Redesigning an antibody against a winged helix-turn-helix protein

Arg35 is the residue to watch on this target: a long, positively charged side chain on a helix, touched by both chains of the starting antibody. The target is an ArnR1-like winged helix-turn-helix domain-containing protein from Nitrososphaera, and folds of this family commonly bind DNA. Around Arg35 lie two more positive residues, Arg32 and Arg70, an acidic Glu24, a greasy patch at Val25 and Leu28, and the aromatic Tyr38.

Every structure and every binding outcome described here was computed, not measured.

Target sequence: MQKMTAGRRKSKRNKLEIYATILEVIRLGTDRITRISYGVGVPLDRLNVMASDLCSFGLARKMADDEGTRYSITPRGSEFLDTYWKMKGFLEIMGDGEY

The binder was an antibody Fv, numbered sequentially along each chain.

Starting design, heavy then light chain: VH: QVQLQESGPGLVKPSQTLSLTCTVSGYSITDGYDWNWIRQHPGKGLEWIGYIDSDGSTDYNPSLKSRVTISRDTSKNQFSLKLSSVTAADTAVYYCAREDREESYWGQGTLVTVSS VL: DVVMTQSPLSLPVTLGQPASISCRSSQSLSLRFGNNFLEWFQQRPGQSPRLLIYGASNRASGVPDRFSGSGSGTDFTLKISRVEAEDVGVYYCYQGLFYSPTFGQGTKLEIK

Predicted starting complex, target first:
Amino acid sequence: MQKMTAGRRKSKRNKLEIYATILEVIRLGTDRITRISYGVGVPLDRLNVMASDLCSFGLARKMADDEGTRYSITPRGSEFLDTYWKMKGFLEIMGDGEY
Amino acid sequence: QVQLQESGPGLVKPSQTLSLTCTVSGYSITDGYDWNWIRQHPGKGLEWIGYIDSDGSTDYNPSLKSRVTISRDTSKNQFSLKLSSVTAADTAVYYCAREDREESYWGQGTLVTVSS
Amino acid sequence: DVVMTQSPLSLPVTLGQPASISCRSSQSLSLRFGNNFLEWFQQRPGQSPRLLIYGASNRASGVPDRFSGSGSGTDFTLKISRVEAEDVGVYYCYQGLFYSPTFGQGTKLEIK
Repeated sequence: MQKMTAGRRKSKRNKLEIYATILEVIRLGTDRITRISYGVGVPLDRLNVMASDLCSFGLARKMADDEGTRYSITPRGSEFLDTYWKMKGFLEIMGDGEY
Repeated sequence: QVQLQESGPGLVKPSQTLSLTCTVSGYSITDGYDWNWIRQHPGKGLEWIGYIDSDGSTDYNPSLKSRVTISRDTSKNQFSLKLSSVTAADTAVYYCAREDREESYWGQGTLVTVSS
Repeated sequence: DVVMTQSPLSLPVTLGQPASISCRSSQSLSLRFGNNFLEWFQQRPGQSPRLLIYGASNRASGVPDRFSGSGSGTDFTLKISRVEAEDVGVYYCYQGLFYSPTFGQGTKLEIK
């Protein structure tokens, strides 16, 4: 539990962080949309939109068979996620870690 | 309030198909979450069997996958388990369950005995 | 699959004394954003499992504050500060996020 009772914080995740979290969850082996929604902490309706965005960006891939749909990360998605983490590390050095 | 209840035969003969139904009230199985089947052998721990999610996608325990089908009847708000070619090793209490991020809802469990 | 290993598997405890149960996962259950995807369940004799702890450290609704969870990465702990008679049962750690959902072997808590 975060320090909500203490009151000072940045509580909202920006859209970029949510995309990165989706890709991280998928890369770690979570590929069903309801499990991704659970792992990311975003309502299923919004998660569906953002997962679709990631596919259109070429960062994720949606695959379907007779058991349903799965998501996987693409090589470009892995590069994006690794770059995101590197940039986040620099931002923390330069300031209070607002990202 | 969400409630789950298992139903089905308590006795199944070897080589036949075990068939169970979970009836869900208080929430539509198409609106979210994973709808799980889990079993517990006598005197042993919990074993996840599989789930069907709110969009109808399924996943199964790899050790059971060749014998398991999970399906749903959205008009009755039910999801079902079929386990084929059963043996005495499939004797267990069978639970249906919904996993939330901060809550978990389980049926009361139903004992299925595989015996001739 | 993620293997969940509990210790001890049998835990006799004197009433009023603390109890501690360890769970180790074969891979990290932590996201870089600080979330830990480890749950603890309690199963009292003759009952269905009940969620005690989610997110490694958050008590589920209706769970007494003598139960606490901690840990990150691959190592997690459930603690009961003062064991009561109603705490008898089997405790399972669980992960439902990565690959197939998996349970630990269970820890049977008994009053000695």

At the outset, heavy-chain Asp34 and Glu99 formed salt bridges with the target's Arg35, and heavy-chain Asp59 did the same with Arg32 and Arg70. Light-chain Leu97 and Phe98 covered the greasy patch. Each round was judged against the incumbent, the best design up to that point.

1. Round 1 put glutamate in place of heavy-chain Asn36 and isoleucine in place of light-chain Arg32. Predicted affinity fell sharply, and the incumbent stayed. Asn36 had only grazed the target's Arg35, while light-chain Arg32 had packed against Glu24 and Trp85. The model could not settle on a pose for the variant, so there were no new contacts to read. One likely factor is that isoleucine removed a positive charge beside the acidic Glu24.

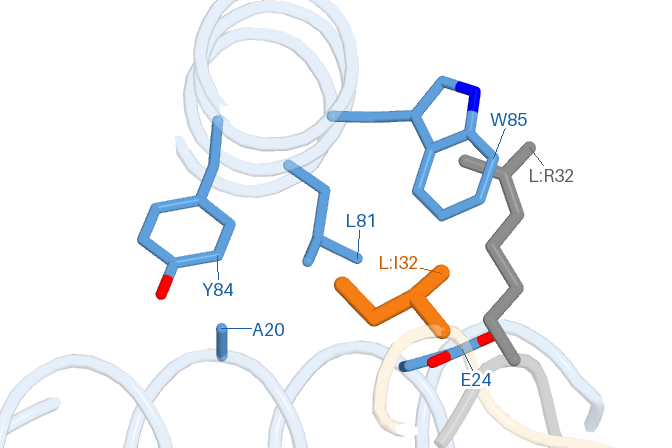
Close-up of isoleucine in place of light-chain Arg32, with the old side chain gray, the new one orange and target residues, including Glu24 and Trp85, blue. Throughout, dashed lines are the polar contacts of just the one model drawn; the text counts only contacts that most of the models share.

2. Round 2 brought tryptophan in place of heavy-chain Asp59 and arginine in place of heavy-chain Tyr60. Predicted binding was far weaker, so neither swap was kept. Asp59 had bridged to the target's Arg32 and Arg70, despite sitting near the like-charged Asp31; Tyr60 had scarcely met Glu67. Again the complex could not be modelled with confidence. Tryptophan carries no charge to pair with two arginines, which probably hurt.

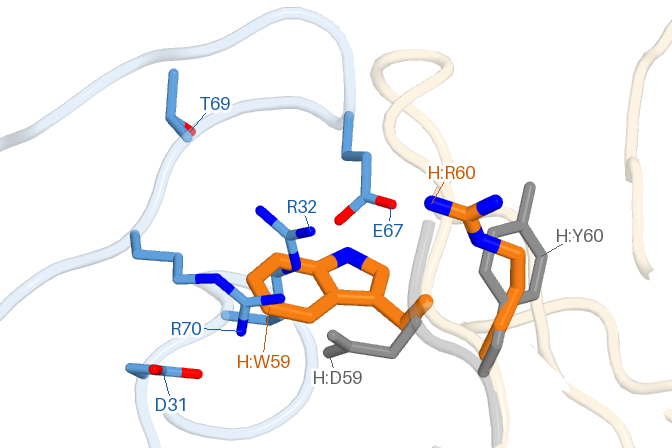
Close-up of tryptophan in place of heavy-chain Asp59 and arginine in place of Tyr60, laid onto the earlier design's pose, with the target's Arg32, Glu67 and Arg70.

3. In round 3, lysine took the place of light-chain Arg32 and valine the place of light-chain Phe37. Predicted affinity rose, and this pair became the incumbent. Lys32 still packed on the target's Glu24 and Trp85, and its backbone now hydrogen-bonded to Glu24. Val37 kept its packing on Tyr38 but let go of Gly39. The firmer hold on Glu24 may have helped, though the two swaps were not separated.

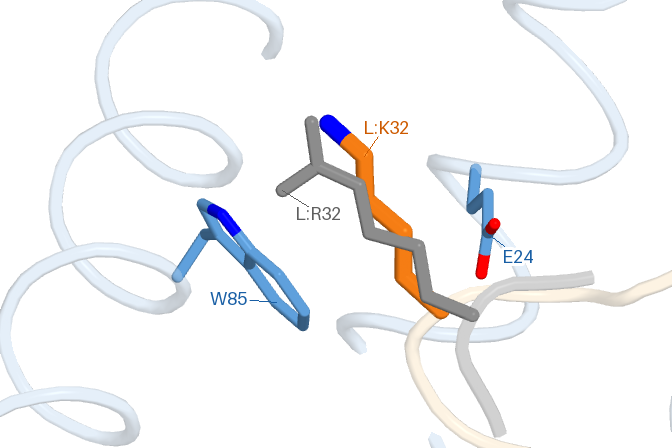
Close-up of lysine in place of light-chain Arg32, with the target's Glu24 and Trp85.

4. Round 4 set alanine in place of heavy-chain Asp34 and valine in place of heavy-chain Asp53. Predicted binding was stronger, and both swaps were carried forward. That is surprising on paper: Asp34 had bonded to the target's Thr34 and bridged to Arg35, and Ala34 did neither. Val53 packed on Thr34 and Leu44, where Asp53 had met Thr34 alone. The binder also shifted, moving heavy-chain Tyr51 from Arg32 to Thr34 and costing heavy-chain Ser57 its contacts with Arg32 and Thr69. These contacts do not explain the gain.

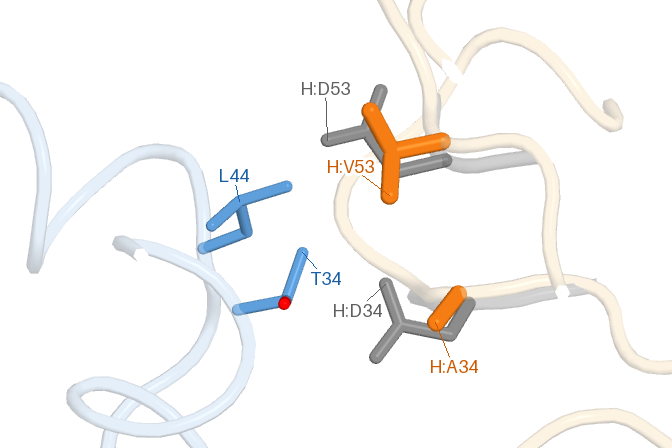
Close-up of valine in place of heavy-chain Asp53 and alanine in place of Asp34, the old binder laid onto the new pose, with the target's Thr34 and Leu44.

5. Round 5 tried lysine in place of light-chain Leu97 and glutamate in place of light-chain Phe98. The result was a steep drop in predicted affinity, and the incumbent held. Leu97 had packed on the target's Val25, with its backbone bonded to Thr30, and Phe98 had rested on Leu28. No trustworthy pose emerged for the variant. Charged side chains are poorly suited to a greasy patch, a plausible reason for the loss.

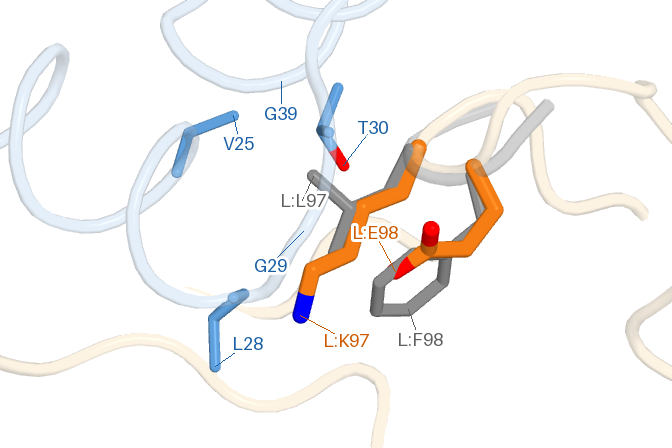
Close-up of lysine in place of light-chain Leu97 and glutamate in place of Phe98, laid onto the earlier design's pose, with the target's Val25, Leu28 and Thr30.

6. Round 6 kept things greasy: methionine in place of light-chain Leu31, phenylalanine in place of Leu97 and methionine in place of Phe98. Predicted binding was much weaker all the same, and the incumbent was unchanged. Leu31 had packed on the target's Glu24 and Val25, next to the contacts of Leu97 and Phe98. With no dependable pose to inspect, the cause stays open; perhaps the altered sizes fitted badly.

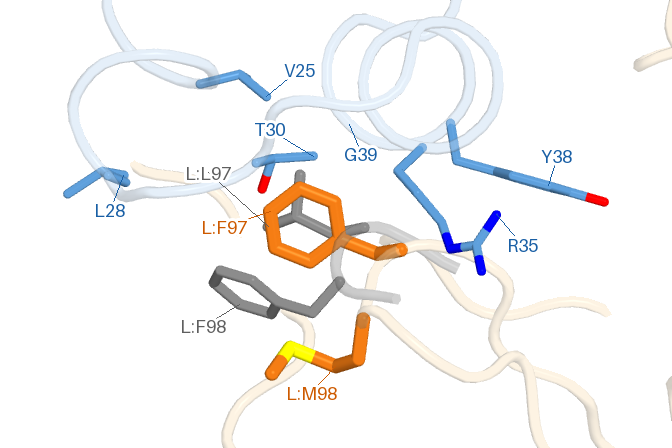
Close-up of phenylalanine in place of light-chain Leu97 and methionine in place of Phe98, with the target's Val25, Leu28 and Thr30.

7. Round 7 placed tyrosine in two positions, in place of heavy-chain Arg101 and of light-chain Phe98. Predicted affinity dropped heavily, and both were discarded. Arg101 had packed on the target's Tyr38 and bonded to the backbone of Gly39; Tyr101 packed on Tyr38, Gly41 and Val42 and bonded to the backbone of Gly41. Tyr98, however, only brushed Leu28, where Phe98 had packed. Losing that greasy contact may have outweighed the gains, including new ones from light-chain Phe33 to Ala20 and Thr21 as the pose shifted.

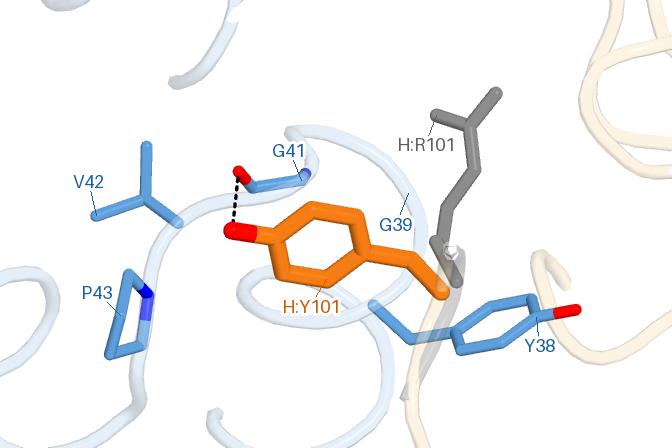
Close-up of tyrosine in place of heavy-chain Arg101, with the target's Tyr38, Gly41 and Val42.

8. Round 8 combined serine in place of heavy-chain Asp31, aspartate in place of heavy-chain Val53 and asparagine in place of light-chain Phe33. Predicted binding became stronger, and the trio formed the new incumbent. Position 31 had no steady contact before or after. Asp53, the original residue restored, hydrogen-bonded to the target's Thr34, which valine's side chain cannot do; that may have contributed. Asn33 packed on Glu17 and Trp85, whereas Phe33 had met Trp85, Lys88 and Glu92. The pose shifted too, returning Tyr51 and Ser57 to Arg32. Credit cannot be divided among the three.

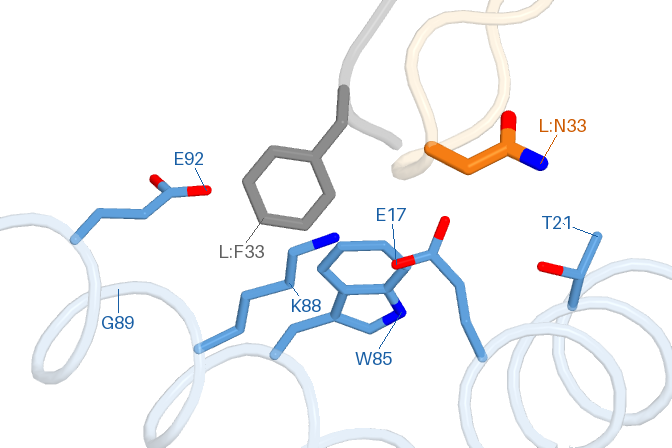
Close-up of asparagine in place of light-chain Phe33, with the target's Glu17, Trp85, Lys88 and Glu92.

9. Round 9 used glutamine in place of heavy-chain Tyr51 and arginine in place of light-chain Leu97. Predicted affinity fell a long way, and the incumbent remained. Gln51 gained a hydrogen bond to the target's Arg35 but gave up tyrosine's packing on Arg32 and Arg35. Arg97 kept its backbone bond to Thr30 and its packing on Leu28, yet lost Val25. A positive charge in that greasy patch is a likely part of the problem.

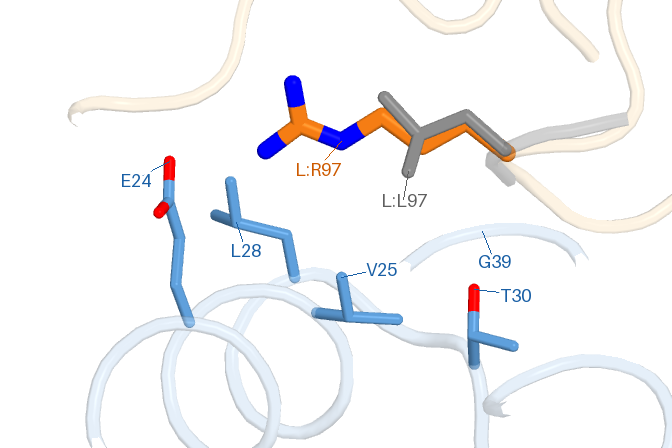
Close-up of arginine in place of light-chain Leu97, with the target's Val25, Leu28 and Thr30.

10. Round 10 introduced glutamine in place of heavy-chain Ala34 and phenylalanine in place of light-chain Asn33. Predicted binding weakened dramatically, so the incumbent stood. Yet Gln34 gained hydrogen bonds and packing at the target's Thr34, and Phe33 spread over Ala20, Thr21, Glu24, Trp85 and others. Against that, Tyr51 left Arg32 and Leu97 left Leu28. The contact changes do not account for so large a loss.

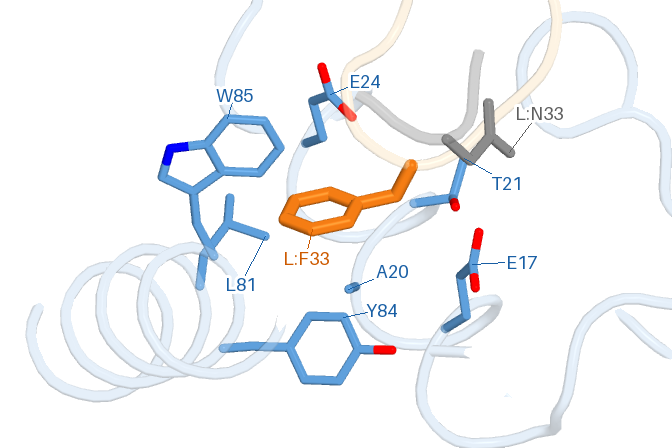
Close-up of phenylalanine in place of light-chain Asn33, with the target's Ala20, Thr21, Glu24 and Trp85.

11. Round 11 put tryptophan in place of light-chain Gly96 and Leu97, and phenylalanine in place of light-chain Pro101. Predicted affinity collapsed, and the incumbent was retained. Trp96 packed on the target's Tyr38 and Gly39 but lost the backbone bond to Arg35. Trp97 held Val25 and Thr30 while leaving Leu28, and Phe101 still packed on Arg35. Heavy-chain Arg101 also lost its bond to the backbone of Tyr38. So much added bulk probably disturbed the fit.

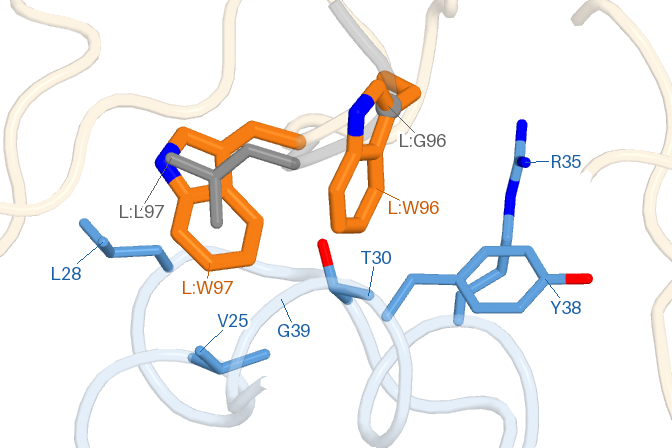
Close-up of tryptophan in place of light-chain Leu97 and Gly96, with the target's Val25, Leu28, Arg35 and Tyr38.

12. Round 12 tested leucine in place of heavy-chain Asp59 and serine in place of light-chain Leu31. Predicted binding was far weaker, leaving the incumbent in place. Leu59 merely grazed the target's Arg32, and the salt bridges to Arg32 and Arg70 were gone. Ser31 lost the packing on Glu24 and Val25, although neighboring Asn33 gained a bond to Thr21. The missing negative charge at position 59 is a reasonable suspect, but both swaps removed contacts.

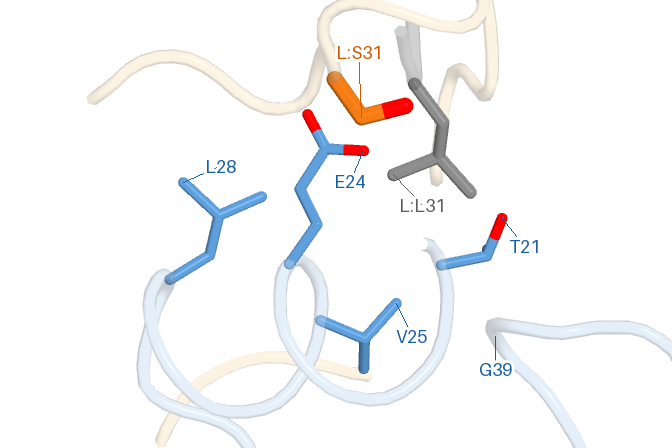
Close-up of serine in place of light-chain Leu31, with the target's Glu24 and Val25.

13. Round 13 exchanged two light-chain aromatics: threonine in place of Tyr94 and tryptophan in place of Phe98. Predicted affinity fell, plainly though less steeply than in the previous round, and the incumbent survived. Trp98 still packed on the target's Leu28. Thr94 made no steady contact, whereas Tyr94 had packed on Tyr38, and Arg101 lost its bond to that residue's backbone. Losing an aromatic surface against Tyr38 may explain part of the decline.

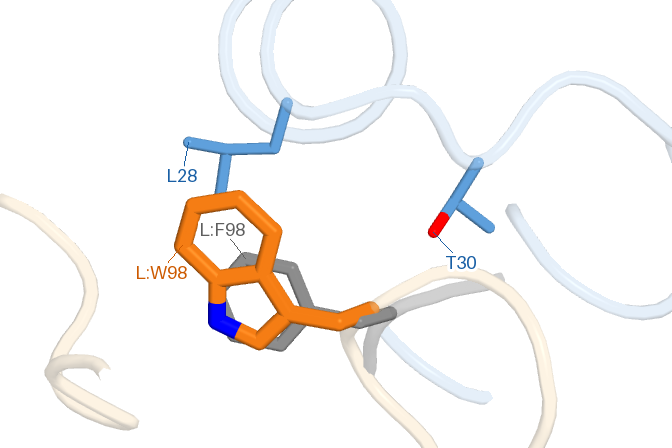
Close-up of tryptophan in place of light-chain Phe98, with the target's Leu28 and Thr30.

14. Round 14 returned aspartate in place of heavy-chain Ala34 and put glycine in place of heavy-chain Asp55. Predicted affinity was essentially unchanged, and the incumbent was kept. Asp34 regained its hydrogen bond to the target's Thr34 and its salt bridge with Arg35. Asp55 had only skimmed Ile33 and Thr69, and Gly55 touched nothing steadily. Tyr51 lost its packing on Arg32, which may have offset the new charge pairing.

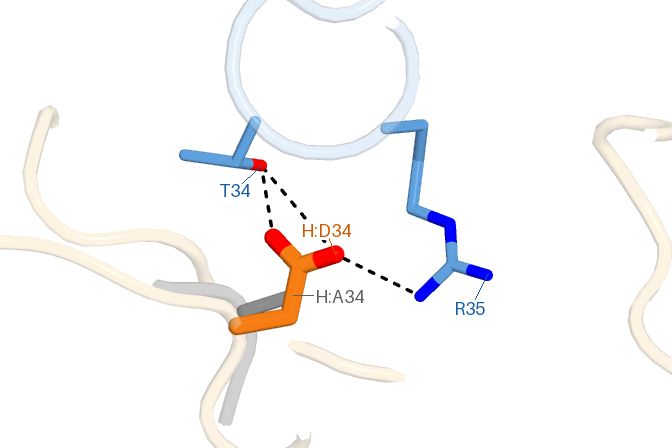
Close-up of aspartate in place of heavy-chain Ala34, with the target's Thr34 and Arg35.

15. Round 15 changed three light-chain neighbors: phenylalanine in place of Leu31, arginine in place of Lys32 and phenylalanine in place of Asn33. Predicted binding was drastically weaker, and none was adopted. Phe31 packed on the target's Val25 and Leu28 but left Glu24. Arg32 kept Trp85 but lost both its contacts with Glu24. Phe33 covered more of the target than Asn33 had, again without benefit. Two bulky rings may have crowded the loop away from Glu24.

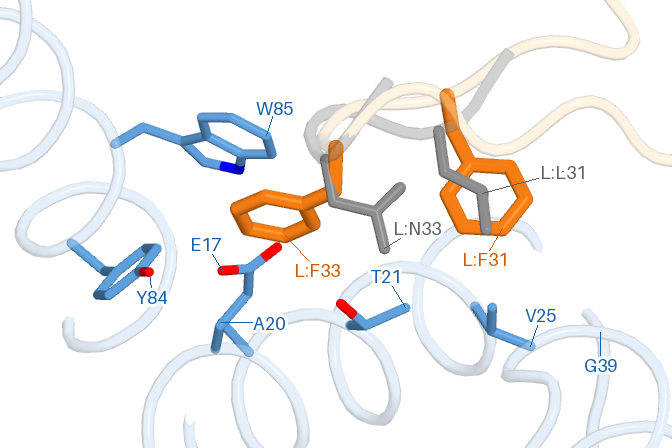
Close-up of phenylalanine in place of light-chain Asn33 and Leu31, with the target's Glu17, Thr21, Val25 and Trp85.

16. Round 16 paired isoleucine in place of heavy-chain Thr58 with arginine in place of light-chain Lys32. Predicted affinity held level, and the incumbent was not replaced. Ile58 preserved the backbone bonds to the target's Arg32 and Glu67, and Arg32 of the light chain preserved its backbone bond to Glu24 and its packing on Glu24 and Trp85. The likely reason is that position 58 worked through its backbone, while position 32 kept its positive charge.

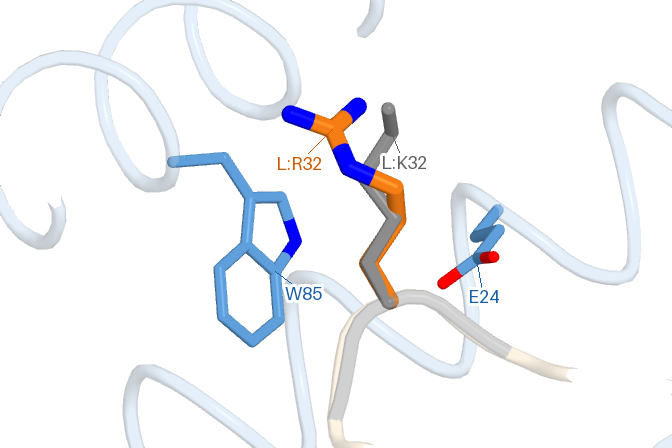
Close-up of arginine in place of light-chain Lys32, with the target's Glu24 and Trp85.

The best design overall was therefore the incumbent from round 8, with predicted affinity far above the start. It carried Ser31 and Ala34 in the heavy chain, and Lys32, Asn33 and Val37 in the light chain.

Final design, heavy then light chain: VH: QVQLQESGPGLVKPSQTLSLTCTVSGYSITSGYAWNWIRQHPGKGLEWIGYIDSDGSTDYNPSLKSRVTISRDTSKNQFSLKLSSVTAADTAVYYCAREDREESYWGQGTLVTVSS VL: DVVMTQSPLSLPVTLGQPASISCRSSQSLSLKNGNNVLEWFQQRPGQSPRLLIYGASNRASGVPDRFSGSGSGTDFTLKISRVEAEDVGVYYCYQGLFYSPTFGQGTKLEIK

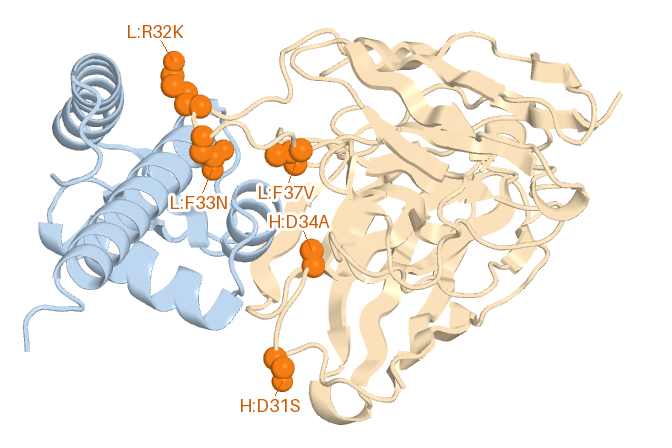
The whole final complex, with the target pale blue, the binder pale orange and the side chains that differ from the start shown as orange spheres.

What, then, did this target want from a binder? The predictions favored a negative charge at heavy-chain 59, facing Arg32 and Arg70; both uncharged replacements lost. They favored a positive charge at light-chain 32, beside Glu24, where lysine and arginine both served when the backbone bond was kept. On the greasy patch they favored leucine at light-chain 97 and phenylalanine at 98: charged, polar and bulkier substitutes there all came with losses. Around Tyr38, the better choices were arginine at heavy-chain 101 and tyrosine at light-chain 94, each tested only once. Asparagine was preferred to phenylalanine at light-chain 33, even though phenylalanine made more contacts. Heavy-chain 34 accepted alanine or aspartate, and heavy-chain 58 tolerated isoleucine. The things to avoid were charge in the greasy patch, bulk at light-chain 96 and 97, and contact-counting as a substitute for fit. Since every round combined swaps, these remain leanings for single positions, not proofs.